# Fitting a nanobody to a PucR family regulator

The starting design is a 112-residue nanobody that lies against a largely helical surface of its target, a PucR family transcriptional regulator from Tractidigestivibacter sp. Every structure and binding outcome here is a computational prediction, not a laboratory measurement.

Target sequence: MVRGYEDMIPHLMLYAMRDTPAARSATSALFSGIERYDESHGTDLMGMLRVYLQENANVSATAARLYMHRNTLTYRLKKVEELAPIDLSSADGRFKAMMGLYLLDLGNHREA

Starting nanobody: EVQLVESGGGLVQAGGSLRLSCVASGITIEGDYMAWYRQPPGNERDWVATIYGGKTRYADSVKGRFTVSRDNAKNTLYLQMNSLEPEDTATYYCWDVTNNIWGQGTLVTVSS

Residues are numbered sequentially along each chain, not by an antibody scheme. The binder's Tyr33, Trp47 and Thr50 gather around target Asp44. In the CDR2 loop, Lys55 and Arg57 form salt bridges with target Glu35 and Asp38, while Tyr52 reaches the helix carrying target Leu104 and Asp105. CDR3 meets target Gln54, Arg65 and Leu66, and the framework rests against target Tyr67.

Each design is compared with the reference, the best design so far, which to begin with is this one.

## CDR3 at target Arg65, CDR2 at the acidic helix

N100Q ranks lower than the reference. In CDR3, Asn100 lies against target Arg65 and hydrogen-bonds to it. Glutamine carries the same amide one carbon farther out, which may spoil that fit, though the design yields no reliable pose to check.

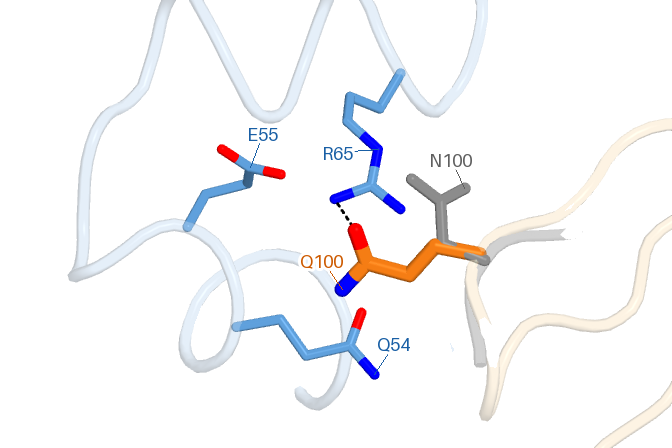
N100Q near target Gln54, Glu55 and Arg65, with the old side chain in gray, the new one in orange and target residues in blue. These views use one predicted model apiece and draw its polar contacts as dashes; the text goes by what most predictions agree on, which may be fewer bonds.

With R57N, computed binding goes down sharply. The binder's Arg57 leans on target Asp38 and pairs with its charge. Asparagine is short and neutral, probably a poor substitute beside this acidic helix, and the nanobody's placement becomes uncertain.

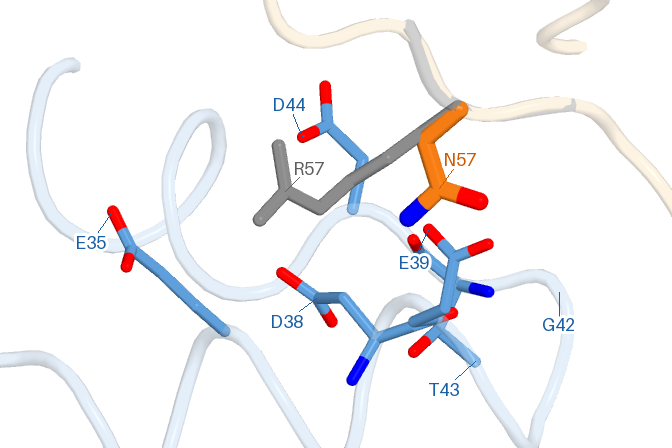
R57N laid onto the reference pose, near target Glu35, Asp38 and Glu39.

R57L also ranks far lower. Leucine could mimic the hydrocarbon stem of arginine but cannot form its salt bridge to target Asp38. No dependable pose emerges, suggesting that nonpolar bulk is not enough here.

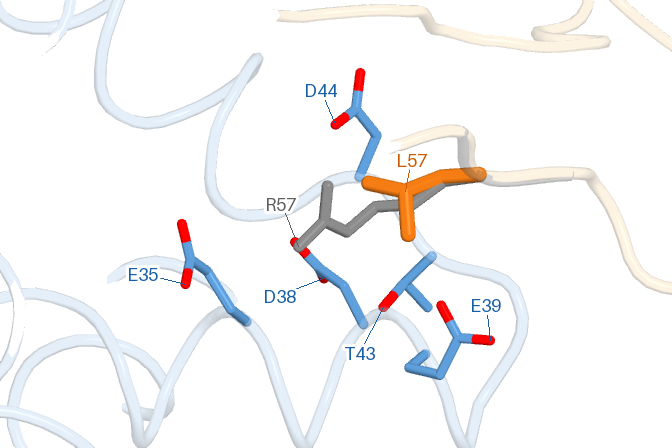
R57L overlaid on the reference pose, with target Glu35, Asp38 and Glu39.

Computed binding goes down with N100R. The edit replaces the binder's neutral hydrogen-bond partner for target Arg65 with another arginine. Extra length and like charges could both hurt, but the new contacts are too uncertain to tell.

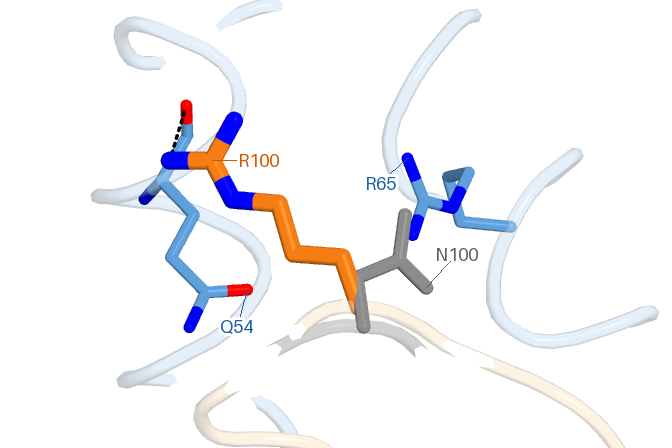
N100R beside target Gln54 and Arg65.

## The patch around target Arg50 and Asp105

Y52N ranks far below the reference. The binder's Tyr52 hydrogen-bonds to target Arg50 and to both the side chain and backbone of Asp105, and it rests against Leu104 and Asn108. Asparagine gives no settled pose, perhaps because it is too small and polar to cover this patch.

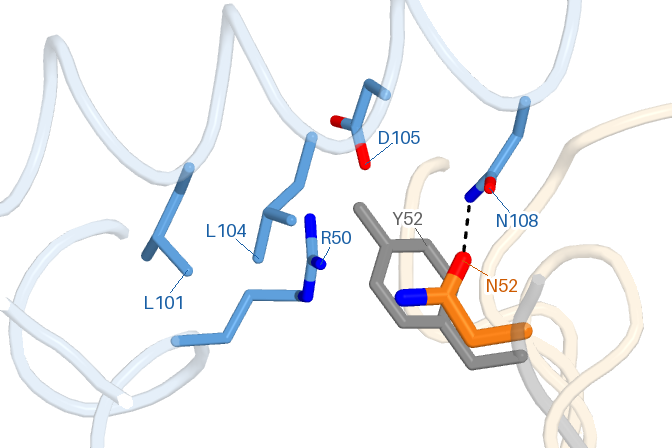
Y52N among target Arg50, Leu104, Asp105 and Asn108.

Y52I sends computed binding steeply down as well. Isoleucine offers a nonpolar surface for target Leu104, but it lacks tyrosine's hydroxyl and branches close to the backbone. Its shape may be the problem, although there is no trustworthy pose to show it.

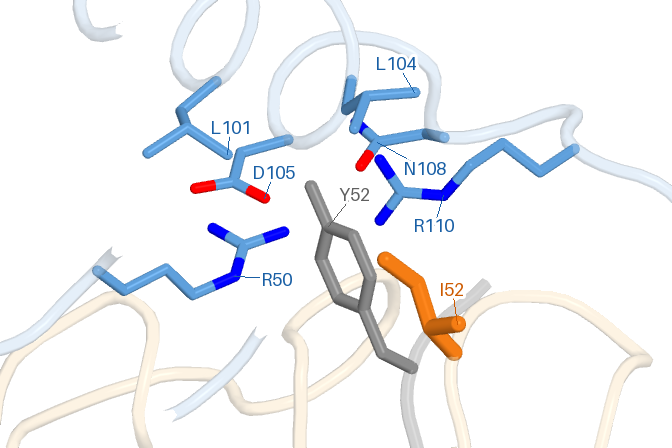
Y52I among target Arg50, Leu101, Leu104 and Asp105.

T98N ranks higher and becomes the reference. In CDR3, Thr98 only grazes target Arg50 and Gln54, and Asn98 does the same while also brushing target Asp105. An amide with a little more reach plausibly suits these polar neighbors, but such light contacts do not fully explain the gain.

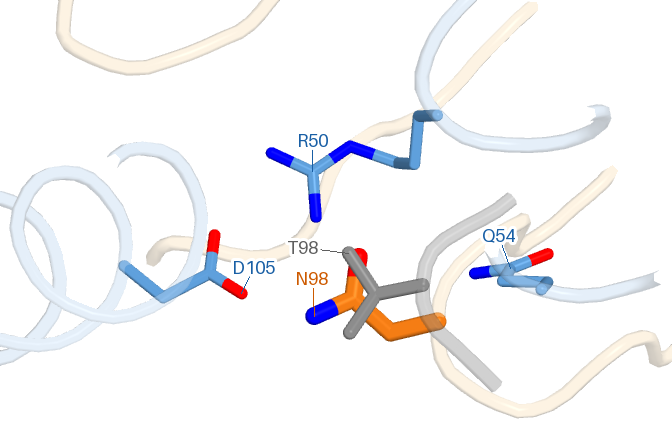
T98N beside target Arg50, Gln54 and Asp105.

## Around the rim of the interface

K55D, made with Asn98 now in place, ranks far lower. The binder's Lys55 forms a salt bridge with target Glu35, and aspartate leaves the pose unresolved. Turning an attraction into a repulsion is the likely cause.

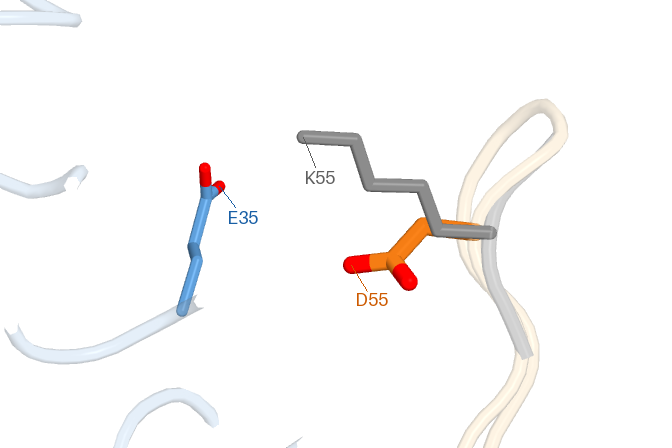
K55D laid onto the reference pose, with target Glu35.

With E30P, computed binding goes down a long way. In the reference, Glu30 of CDR1 only skims target His109 and Glu111, so its contacts explain little. Proline restricts the backbone and removes its amide hydrogen, which may distort the loop, and the complex is no longer well defined.

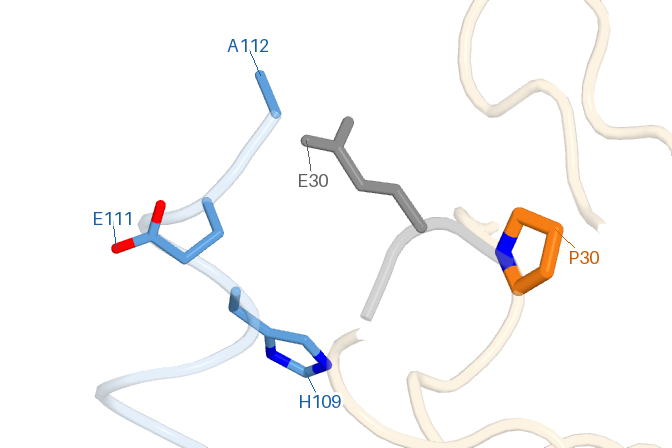
E30P overlaid on the reference pose, near target His109, Glu111 and Ala112.

N100D ranks far lower. The binder's Asn100 still lies against target Arg65, so a negative charge might seem a natural partner, yet aspartate produces no convincing pose. The contacts do not explain this, and a nearby opposite charge clearly does not guarantee a gain.

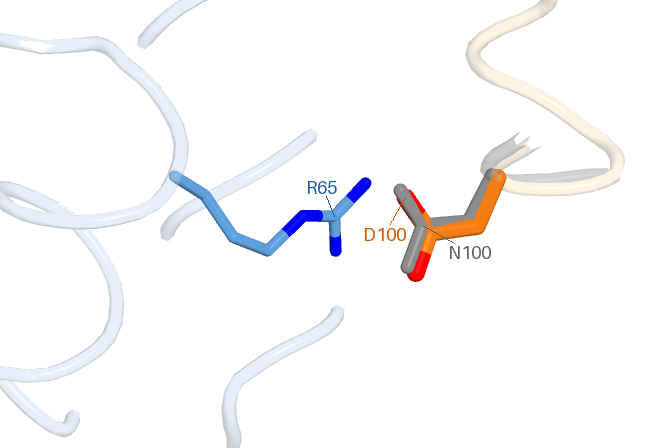
N100D placed on the reference pose, beside target Arg65.

Computed binding goes down sharply with G53E. Gly53 in CDR2 makes only glancing contact with target Asn108, and with glutamate the nanobody has no clear placement. The turn may need glycine's flexibility, or an acid may be unwelcome near target Asp105.

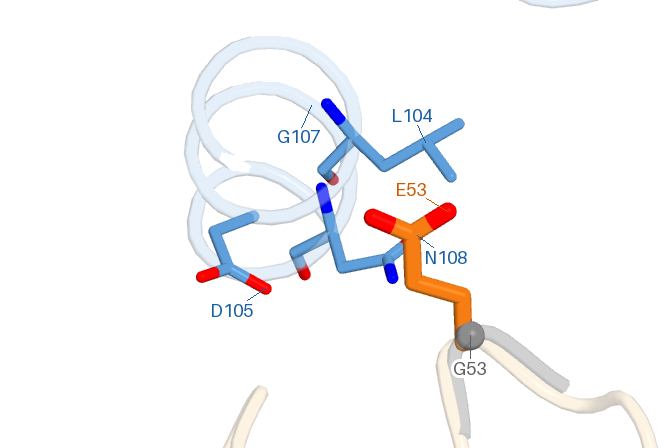
G53E laid onto the reference pose, near target Leu104, Asp105 and Asn108.

## CDR2 and CDR3 against the target helices

R57G ranks far lower. In this reference, binder Arg57 hydrogen-bonds to the backbone of target Glu35 and lies along Asp38 and Glu39. Glycine loses all of that, and the nanobody adopts a different pose in which Gly57 just brushes target Glu82. The arginine appears to help set the orientation.

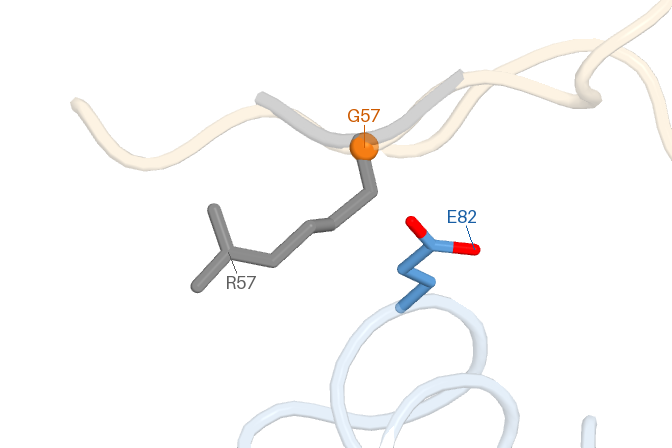
R57G near target Glu82, with the reference binder laid onto the new pose.

N98L takes computed binding far down. Binder Asn98 sits lightly among target Arg50, Gln54 and Asp105, whereas the leucine design cannot be placed reliably. A larger side chain with no hydrogen-bonding group probably fits badly in such polar surroundings.

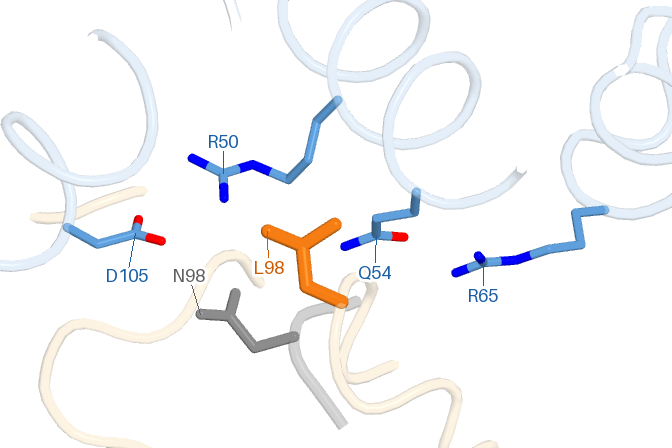
N98L overlaid on the reference pose, with target Arg50, Gln54 and Asp105.

R57L, this time alongside Asn98, again ranks far lower. Arginine's contacts with target Glu35, Asp38 and Glu39 give way to an uncertain pose. The gain in CDR3 evidently does not make up for this change in CDR2.

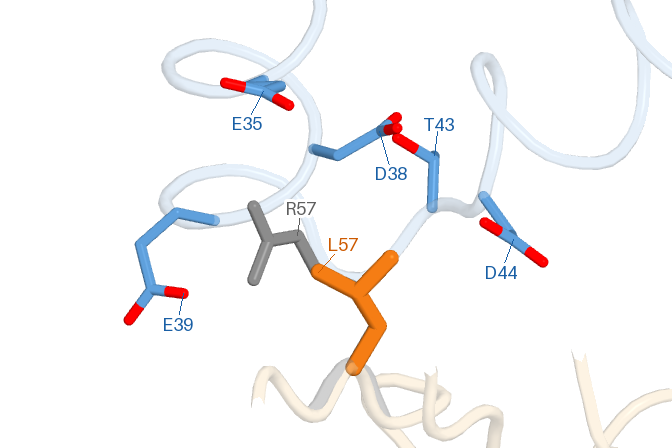
R57L laid onto the reference pose, beside target Glu35, Asp38 and Glu39.

## The target loop from Gly42 to Asp44

A59Q leaves computed binding about level and is not carried forward. At this binder position, glutamine only grazes target Gly42, just as alanine does, so there seems to be room but little to grip. Elsewhere, binder Asn98 gains a hydrogen bond to target Asp105 without lifting the ranking.

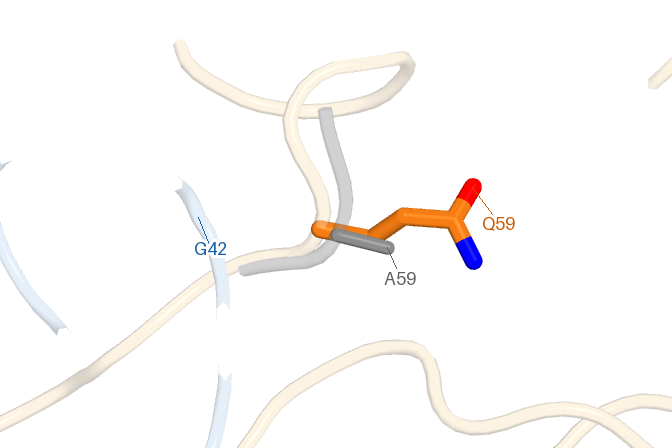
A59Q beside target Gly42.

With T50S, computed binding goes up, and this design becomes the reference. Serine keeps the hydrogen bond from binder Thr50 to target Asp44 but sheds a methyl group and the packing against that residue. Binder Trp47 now hydrogen-bonds to Asp44 too, suggesting that the smaller side chain lets the aspartate settle in.

Farther away, binder Lys55 gains packing against target Glu35 and binder Asn98 hydrogen-bonds to target Asp105, while binder Tyr52 loses its hydrogen bond and packing with target Asn108. The benefit may come from this wider adjustment.

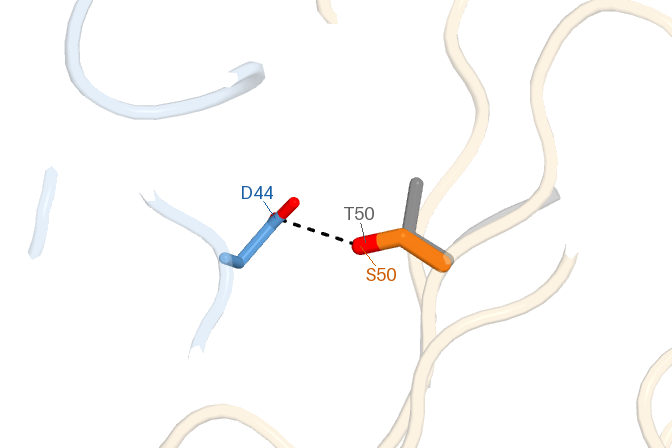
T50S beside target Asp44.

## Along the CDR2 hairpin

Y52L ranks about the same as the reference, which keeps its tyrosine. Leucine gives up the hydrogen bonds to target Arg50 and Asp105 but nestles against Leu104 and Asn108. Well-shaped packing may therefore matter more here than those bonds. Asparagine and isoleucine were tried on the starting design, however, so the background could also contribute to the difference.

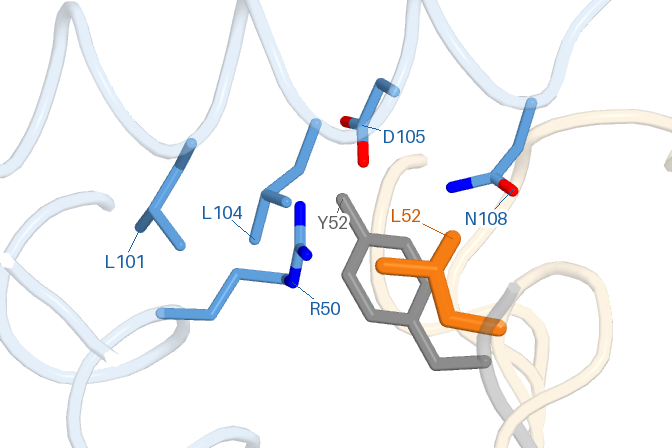
Y52L among target Arg50, Leu104, Asp105 and Asn108.

Computed binding goes down steeply with R57I. Isoleucine's side chain cannot reproduce the hydrogen bond to the backbone of target Glu35 or offer a positive charge to Asp38 and Glu39, and no clear pose forms. As with asparagine, leucine and glycine, lost reach and charge are the likely explanation.

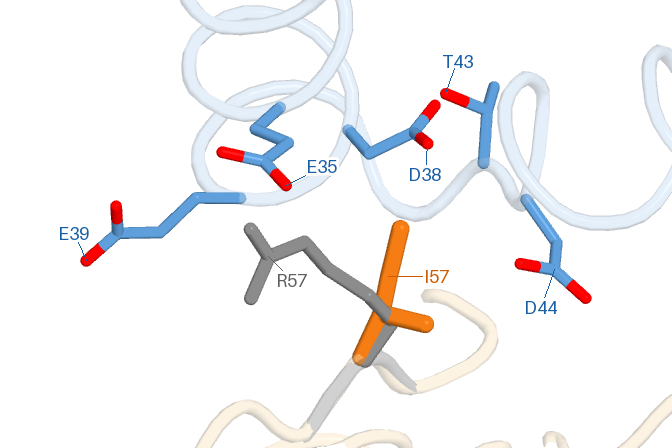
R57I overlaid on the reference pose, near target Glu35, Asp38 and Glu39.

G53D ranks far lower. Where binder Gly53 skims target Asn108, aspartate finds no consistent partner. Binder Trp47 also loses its hydrogen bond to target Asp44, and target Glu35 loses both its packing with binder Lys55 and its backbone hydrogen bond with binder Arg57. An acidic side chain in this turn seems to unsettle the neighboring contacts.

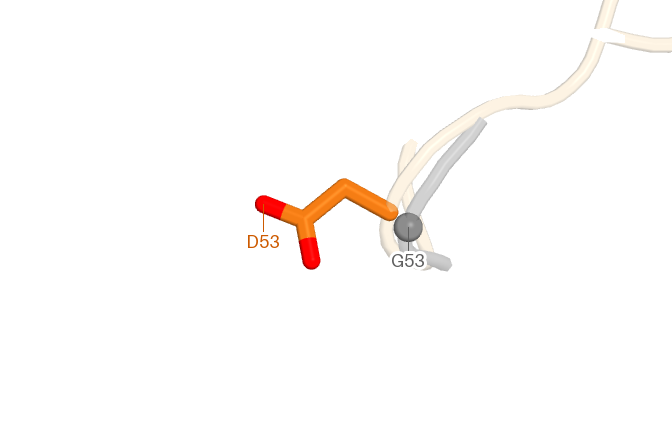
G53D with the reference binder laid onto the new pose and no target residue close enough to draw.

## What this target wants from a binder

The best design overall is T50S+T98N, which ranks far higher than the start. Its interface is predicted with moderate confidence.

Final nanobody: EVQLVESGGGLVQAGGSLRLSCVASGITIEGDYMAWYRQPPGNERDWVASIYGGKTRYADSVKGRFTVSRDNAKNTLYLQMNSLEPEDTATYYCWDVNNNIWGQGTLVTVSS

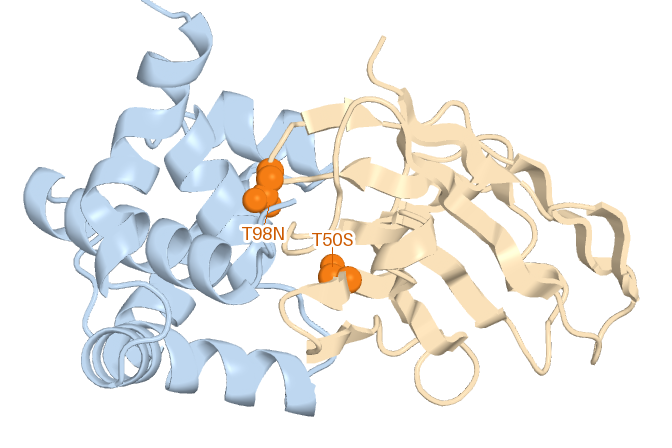
The final complex, with the target in pale blue, the binder in pale orange and the T50S+T98N side chains as orange spheres.

The predictions favor a binder that surrounds target Asp44 with hydrogen-bond donors: aromatic Tyr33 and Trp47, and a small Ser50. Toward the target's acidic helix, they favor long, positive side chains at binder positions 55 and 57. Binder position 52 needs a shape that fits against target Leu104, which tyrosine provides and leucine can match in the final background.

In CDR3, asparagine is the preferred residue among those tried at both position 98, near target Gln54 and Asp105, and position 100, against target Arg65. Binder Trp95 covers target Arg65 and Leu66, and framework Tyr37, Arg45 and Trp102 cradle target Tyr67, though these positions, like 33 and 47, are untested by edits.

The predictions argue against shorter, neutral residues at binder position 57, acids at 53, 55 or 100, asparagine or isoleucine at 52, leucine at 98, longer side chains at 100 and proline at 30. They favor modest polar edits that leave the binder's positive charges and loop shapes intact.